Designing a nanobody against Nematocida MAD1

This site on the spindle assembly checkpoint protein MAD1, from Nematocida, poses a problem of mixed chemistry. Acidic and basic side chains lie among nonpolar ones across helices, strands and loops, so a binder has to cover greasy surface while giving nearby charges suitable partners.

Target sequence: MDRREIDELNKKMSSTIDLVGNIFGYEVKLIGNNRLAIRSLYAFDEDDVFIITVTKNGMQLDMNDYLKKFEKERKLYLDGAKSLGAFLSAVTLSLFEKNTFQ

Starting nanobody: QVQLQESGGGLVQAGGSLRLSCAGSGRTYIISRMAWFRQAPGKEREFVSSINLLNGVTVYRDSVKGRFTIARDNAANAVYLQMNSLKPEDTAVYYCAAQVVGDWEYYWGQGTQVTVSS

The predicted pose of the binder on its target:
Amino acid sequence: MDRREIDELNKKMSSTIDLVGNIFGYEVKLIGNNRLAIRSLYAFDEDDVFIITVTKNGMQLDMNDYLKKFEKERKLYLDGAKSLGAFLSAVTLSLFEKNTFQ
Amino acid sequence: QVQLQESGGGLVQAGGSLRLSCAGSGRTYIISRMAWFRQAPGKEREFVSSINLLNGVTVYRDSVKGRFTIARDNAANAVYLQMNSLKPEDTAVYYCAAQVVGDWEYYWGQGTQVTVSS
Repeated sequence: MDRREIDELNKKMSSTIDLVGNIFGYEVKLIGNNRLAIRSLYAFDEDDVFIITVTKNGMQLDMNDYLKKFEKERKLYLDGAKSLGAFLSAVTLSLFEKNTFQ
Repeated sequence: QVQLQESGGGLVQAGGSLRLSCAGSGRTYIISRMAWFRQAPGKEREFVSSINLLNGVTVYRDSVKGRFTIARDNAANAVYLQMNSLKPEDTAVYYCAAQVVGDWEYYWGQGTQVTVSS
């Protein structure tokens, strides 16, 4: 497989992953072999990004400045419920409400 | 390789209205998001509004909520920004920007001047 074919496959993979993410309210970008950047559809700042690291031990959110802004949701859904999906859904609803209501 | 064509800028009195349009063209891409940014002299470029073309989600800068509306135009890959109740602080060069699916880099238009006089 030549360089052009590899680049075309990578673009198709990136597009497919982003389209799937959009269904669930997040834009998704591969940023390494085992890392994803995800950004809410309701976020607009380039730094409003979560980073997920995937290892054999599971998917974990990297602590960054953006994740620190969601202390209430982290305590309830990551620490308490131990659910990445619940956390991401709670963030989506929080941002939707802020974007739609004042 | 998305090419963006902006139109609709000009001079308007405070309290007035202006509509900016942007159309994207290029090879077969799925544009995921189109946005408006603005830059006043001596200031950094700032986000104004965006629309996700896949699902219709809109986002607004707080200072323009209720005054500005972004929406899809009838043409494919086209959006407009309806700007009502304009204030002198809205004076800036307005840039259309687009993102394609899978690529978070913005493709930029050339900009159109909006001047709001008191």

Numbering is sequential along each chain, with no antibody scheme applied. All structures and binding effects are predicted from modelled interfaces, with nothing measured.

At the start, the nanobody's CDR3 loop reaches a target helix and the strands, while CDR2 meets that helix and the target loop from L41 to F44. Every change is made in the nanobody, and each mutant is compared with the parent sequence, meaning the best design so far.

1. Combining R33K in CDR1 with Q99T and G102F in CDR3 gives a far poorer predicted binder. In the parent sequence, R33 forms a salt bridge with target E27, Q99 hydrogen-bonds to target R39, and the G102 backbone bonds to target D18. The mutant has no reliable placement on MAD1, and the three changes cannot be judged separately.

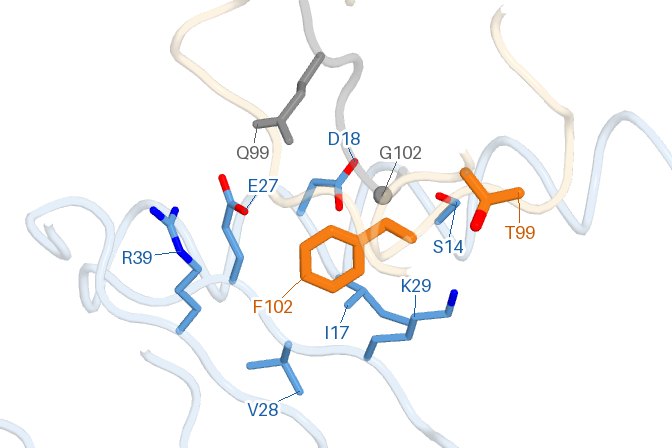
G102F and Q99T near target D18 and R39, with old side chains gray, new ones orange and target residues blue. Only one of the repeated predictions is pictured each time, with dashes for its possible hydrogen bonds; the text goes by what most predictions agree on, which may be fewer bonds.

2. With L54E and V59H in CDR2 and W104Y in CDR3, the mutant badly underperforms in silico. L54 rests against target L19 and N22, V59 against target Y42 and F44, and W104 across the strands. All three replacements are more polar, which may weaken these patches, but the model offers no dependable complex to check.

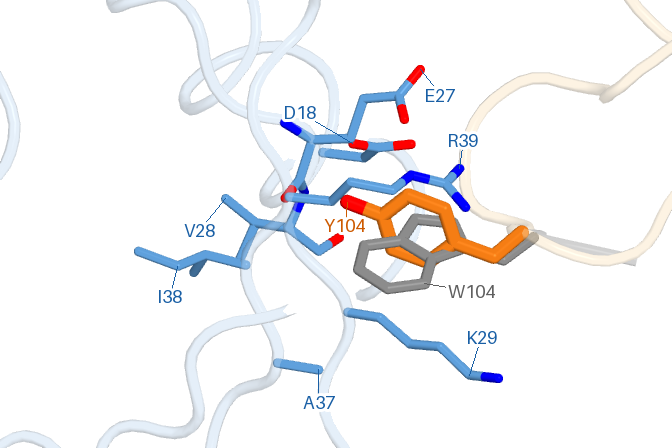
W104Y overlaid on the parent pose, near target E27, K29 and R39.

3. N55D in CDR2, together with G102S, is expected to reduce affinity sharply. N55 only grazes target N22 and L41, while G102 supplies the backbone bond to target D18. One change adds charge and the other restricts a flexible backbone; with the binding geometry now uncertain, either could be responsible.

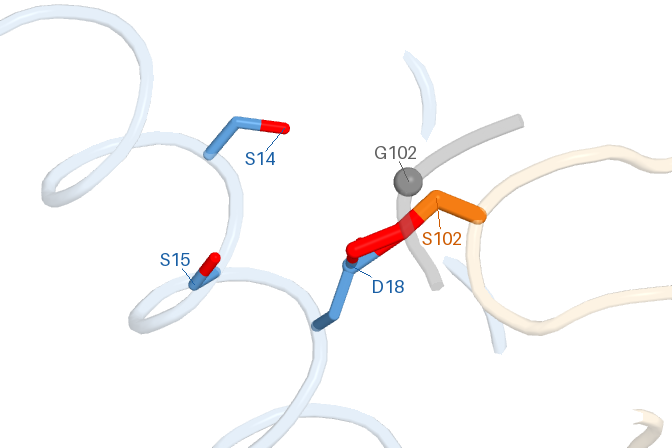
G102S beside target S14, S15 and D18.

4. Y106W in CDR3 leaves predicted binding about the same. The tyrosine has no steady partner, whereas tryptophan lies against target E46 and hydrogen-bonds to it. Framework R61 also reaches target F44, but nanobody V101 loses its backbone bond to target S15. These shifts may cancel, and the parent sequence stays.

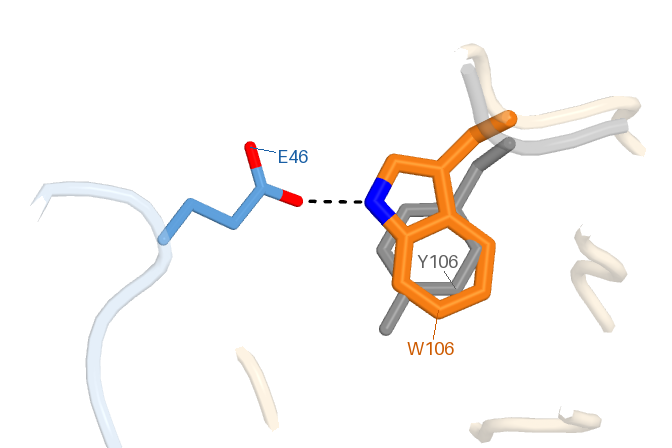
Y106W beside target E46.

5. W104D alone makes the nanobody much less likely to bind, by the model. The tryptophan covers target E27, V28, K29, A37, I38, R39 and V49, and no convincing complex forms without it. Aspartate probably fails because it is too small to cover this surface and brings negative charge toward target E27.

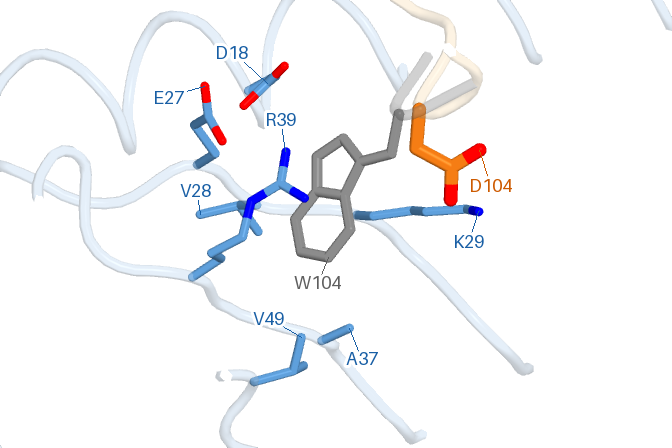
W104D overlaid on the parent pose, near target E27, K29, A37 and V49.

6. The pair Q99R and G102F yields a much poorer predicted binder. Arginine replaces a neutral hydrogen-bond partner of target R39 with a like charge, and phenylalanine adds a rigid ring near target D18. Repulsion is plausible, but the mutant's position is unresolved and neither change is isolated.

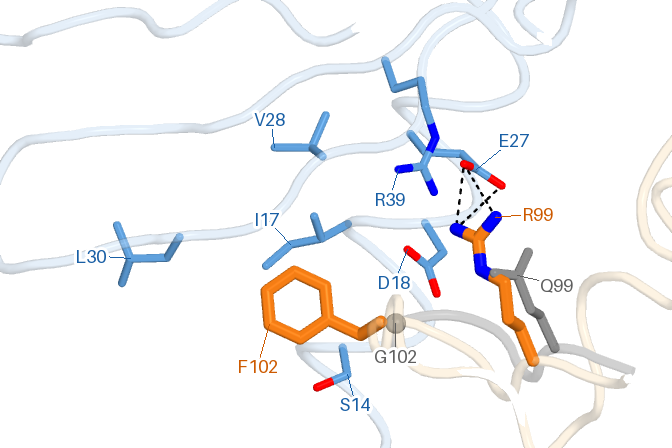
G102F and Q99R near target I17, D18 and R39.

7. G102A underperforms in silico. Adding just a methyl group leaves the model unsure how the nanobody sits. Alanine could in principle keep the backbone bond to target D18, so the contacts do not explain the loss; perhaps it costs flexibility without reaching useful surface.

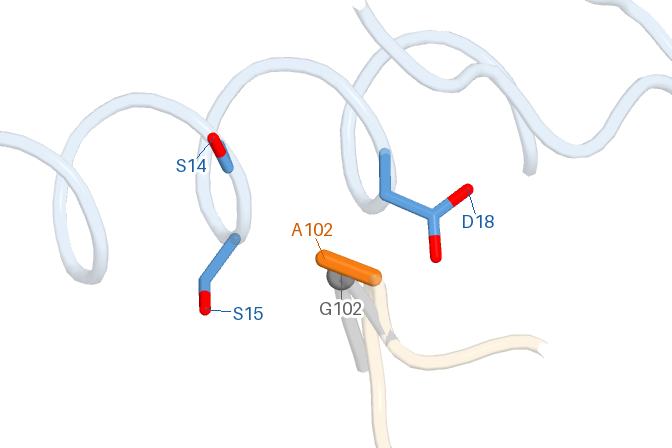
G102A beside target S14, S15 and D18.

8. By the model, the mutant carrying R33K and G102N is far less likely to bind. Lysine keeps the charge that pairs with target E27 but may miss arginine's hydrogen bond to the target A43 backbone. Asparagine puts a short polar group beside the helix. No trustworthy structure emerges to separate their effects.

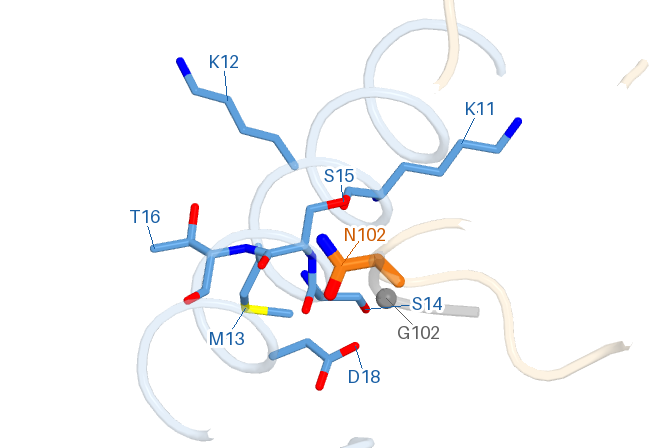
G102N overlaid on the parent pose, near target S14, S15 and D18.

9. A large drop in affinity is expected from L54Q. Leucine sits against target L19 and N22, and with glutamine the nanobody finds no settled orientation. Since the change stands alone, it suggests that this part of the helix prefers a nonpolar partner to an amide of similar size.

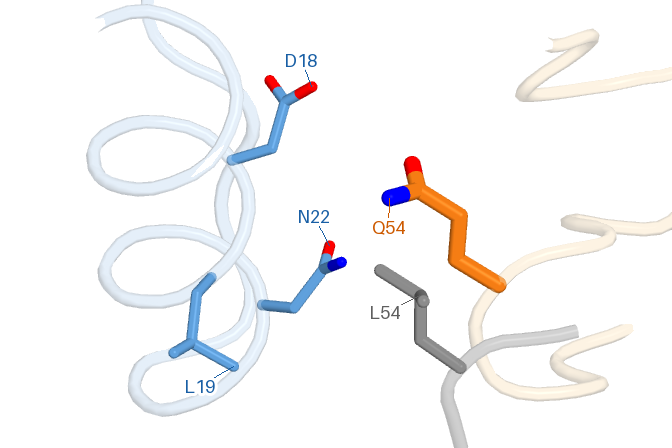
L54Q beside target D18, L19 and N22.

10. R33M with V57Y in CDR2 falls far short of the parent sequence in silico. Methionine cannot make the salt bridge to target E27, and tyrosine may crowd the spot where valine meets target L41 and Y42. Both explanations remain guesses, because the complex is poorly defined.

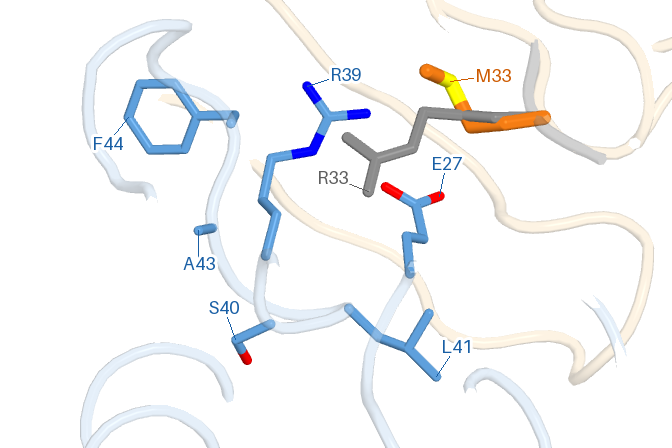
R33M overlaid on the parent pose, near target E27, R39 and A43.

11. N52P in CDR2 produces a far poorer predicted binder, without a credible pose. It removes the asparagine that hydrogen-bonds to target N22. That bond need not be the main issue, since proline also constrains the backbone and may distort the surrounding loop.

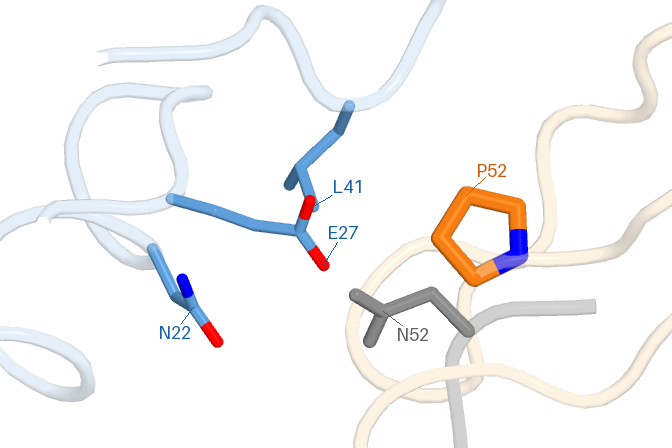
N52P near target N22, E27 and L41.

12. G102S, now by itself, is expected to reduce affinity greatly. The model again cannot place the loop that bonded to target D18, so this change could account for mutant 3 without N55D. Like alanine, serine may sacrifice glycine's freedom while being too short to gain anything.

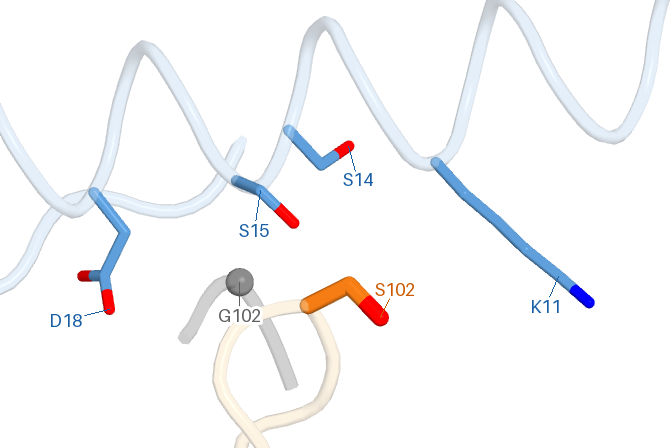
G102S with target K11, S14, S15 and D18.

13. Changing CDR3 by V101Y makes binding much less likely, by the model. Valine fits against target S15 and L19, with its backbone bonded to S15. The mutant has no well-defined binding mode, possibly because the ring is too bulky so close to the helix.

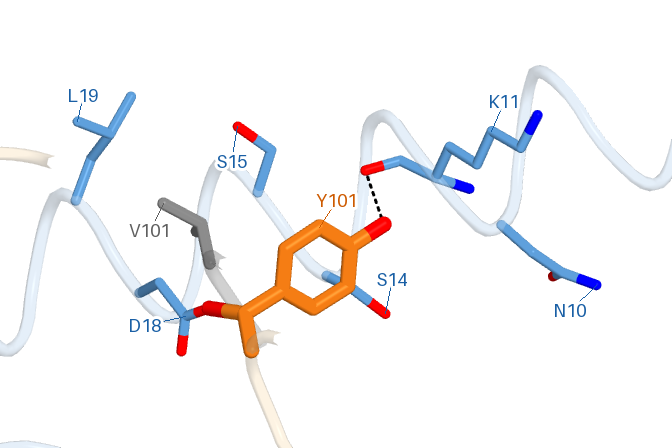
V101Y near target S14, S15, D18 and L19.

14. R33K, N55S and Y106W together outperform the parent sequence in silico. K33 keeps the salt bridge to target E27, still near target R39, but loses the bond to target A43. S55 turns a marginal contact into a hydrogen bond with target N22, and W106 again engages target E46. Nanobody N52 gains a bond to target E27, L54 shifts from target L19 to D18, and R61 meets target F44, while V101 loses its S15 bond and L19 contact. Y106W was neutral alone, so the other changes or the combination probably matter. This mutant becomes the parent sequence.

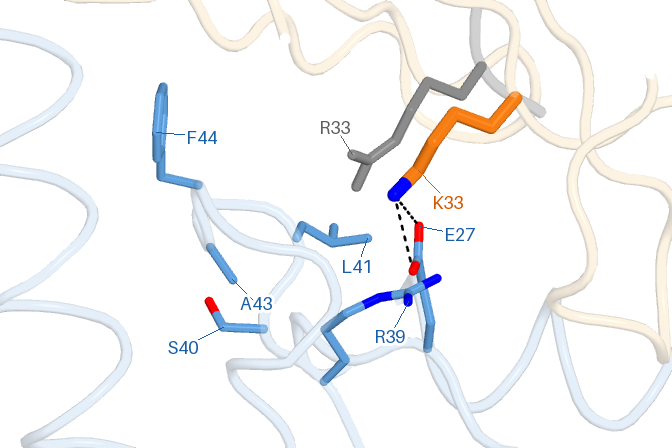
R33K near target E27, R39 and A43.

15. I30N and K33D, both in CDR1, give a much poorer predicted binder. I30 only brushes target S15, but K33 pairs with target E27, and aspartate would turn that attraction into repulsion. Charge reversal is the likelier cause, though no reliable complex or single change confirms it.

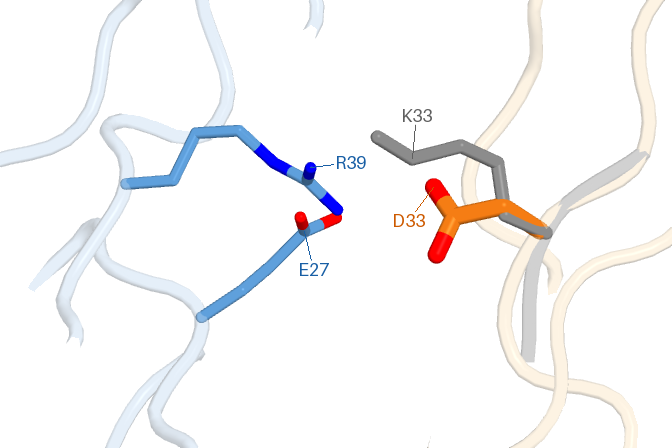
K33D overlaid on the parent pose, near target E27 and R39.

16. N52M with G102M is expected to enhance affinity. M52 trades hydrogen bonds to target N22 and E27 for packing against E27 and L41. G102 by now only skims target S14 and D18, whereas M102 reaches target I17 and L30. Nanobody I30 also meets target S14 and S15, and L54 regains target L19. Glycine is therefore dispensable here: a long, flexible chain may reach nonpolar surface that the earlier replacements could not use, although the parent sequence also differs. The methionines share the credit, and both are carried forward.

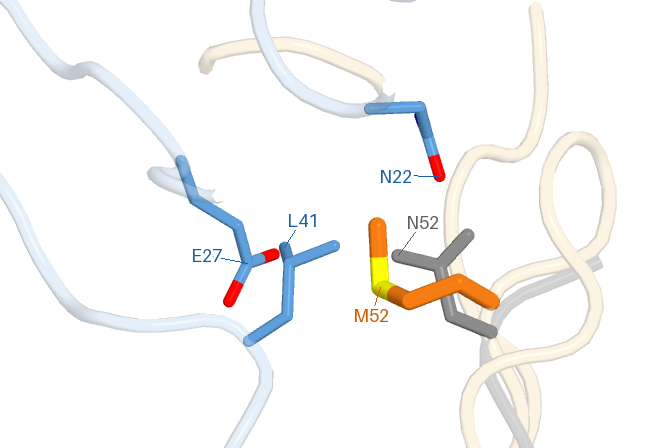
N52M near target N22, E27 and L41.

17. L53R in CDR2 makes the nanobody more likely to bind, by the model. Leucine has no consistent partner, while arginine forms a salt bridge with target D18. Nanobody Y29 gains contact with target K11 as I30 leaves target S14 and S15. The gain probably comes from pairing an acid at a previously idle position, and R53 joins the parent sequence.

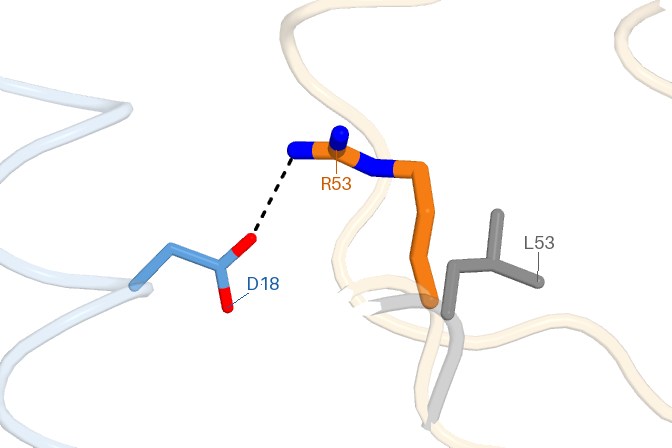
L53R beside target D18.

18. S32Y in CDR1 underperforms by a wide margin in silico. The serine sits just within reach of target D18 and E27, and with tyrosine the model loses a clear docking position. Light contact need not mean spare room, and the ring may simply not fit.

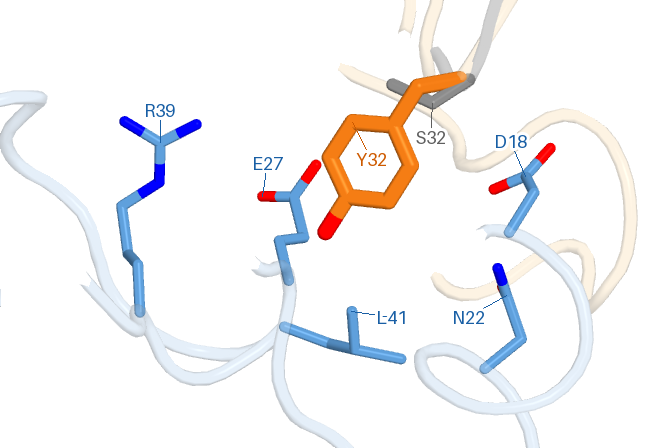
S32Y overlaid on the parent pose, near target D18, N22 and E27.

19. M52H with Q99E is a poorer predicted binder. H52 keeps contact with target L41 and hydrogen-bonds to target E27 in place of methionine's packing. Q99 has been bonding to both target R39 and E46; E99 makes a salt bridge with R39 but drops the E46 bond and lies near the like charge of E27. Nanobody V101 also loses target S14. Repulsion may offset the new bridge, though either change could be at fault.

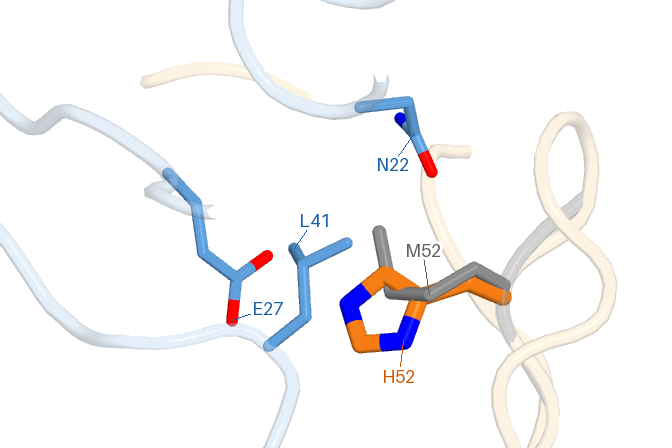
M52H near target N22, E27 and L41.

The best design is mutant 17, carrying R33K, N52M, L53R, N55S, G102M and Y106W. It is a far better predicted binder than the starting nanobody, and its interface is modelled with confidence.

Final sequence: QVQLQESGGGLVQAGGSLRLSCAGSGRTYIISKMAWFRQAPGKEREFVSSIMRLSGVTVYRDSVKGRFTIARDNAANAVYLQMNSLKPEDTAVYYCAAQVVMDWEWYWGQGTQVTVSS

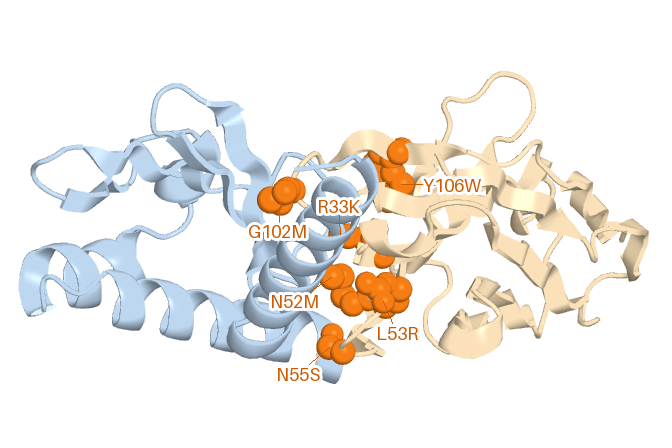
The final complex, with the target pale blue, the nanobody pale orange and side chains that differ from the start as orange spheres.

The predictions favor a nonpolar core: tryptophan at nanobody position 104 across the strands, leucine at 54 against target L19, and compact valine at 101 beside the helix. Valines at 57 and 59 and framework F47 cover the target loop from L41 to F44. Methionines at 52 and 102, supported as a pair, extend the packing to target L41, I17 and L30.

Around this core, the model favors positive side chains at 33 for target E27 and at 53 for target D18. It also keeps neutral hydrogen-bonding groups: serine at 55 for target N22, glutamine at 99 between target R39 and E46, and, less decisively, tryptophan at 106 for target E46.

The predictions argue against aspartate at 104, glutamine at 54, proline at 52, tyrosine at 32 or 101, and alanine or serine at 102. On the weaker evidence of combined changes, they also discourage removing the positive charge at 33 or placing either charge at 99.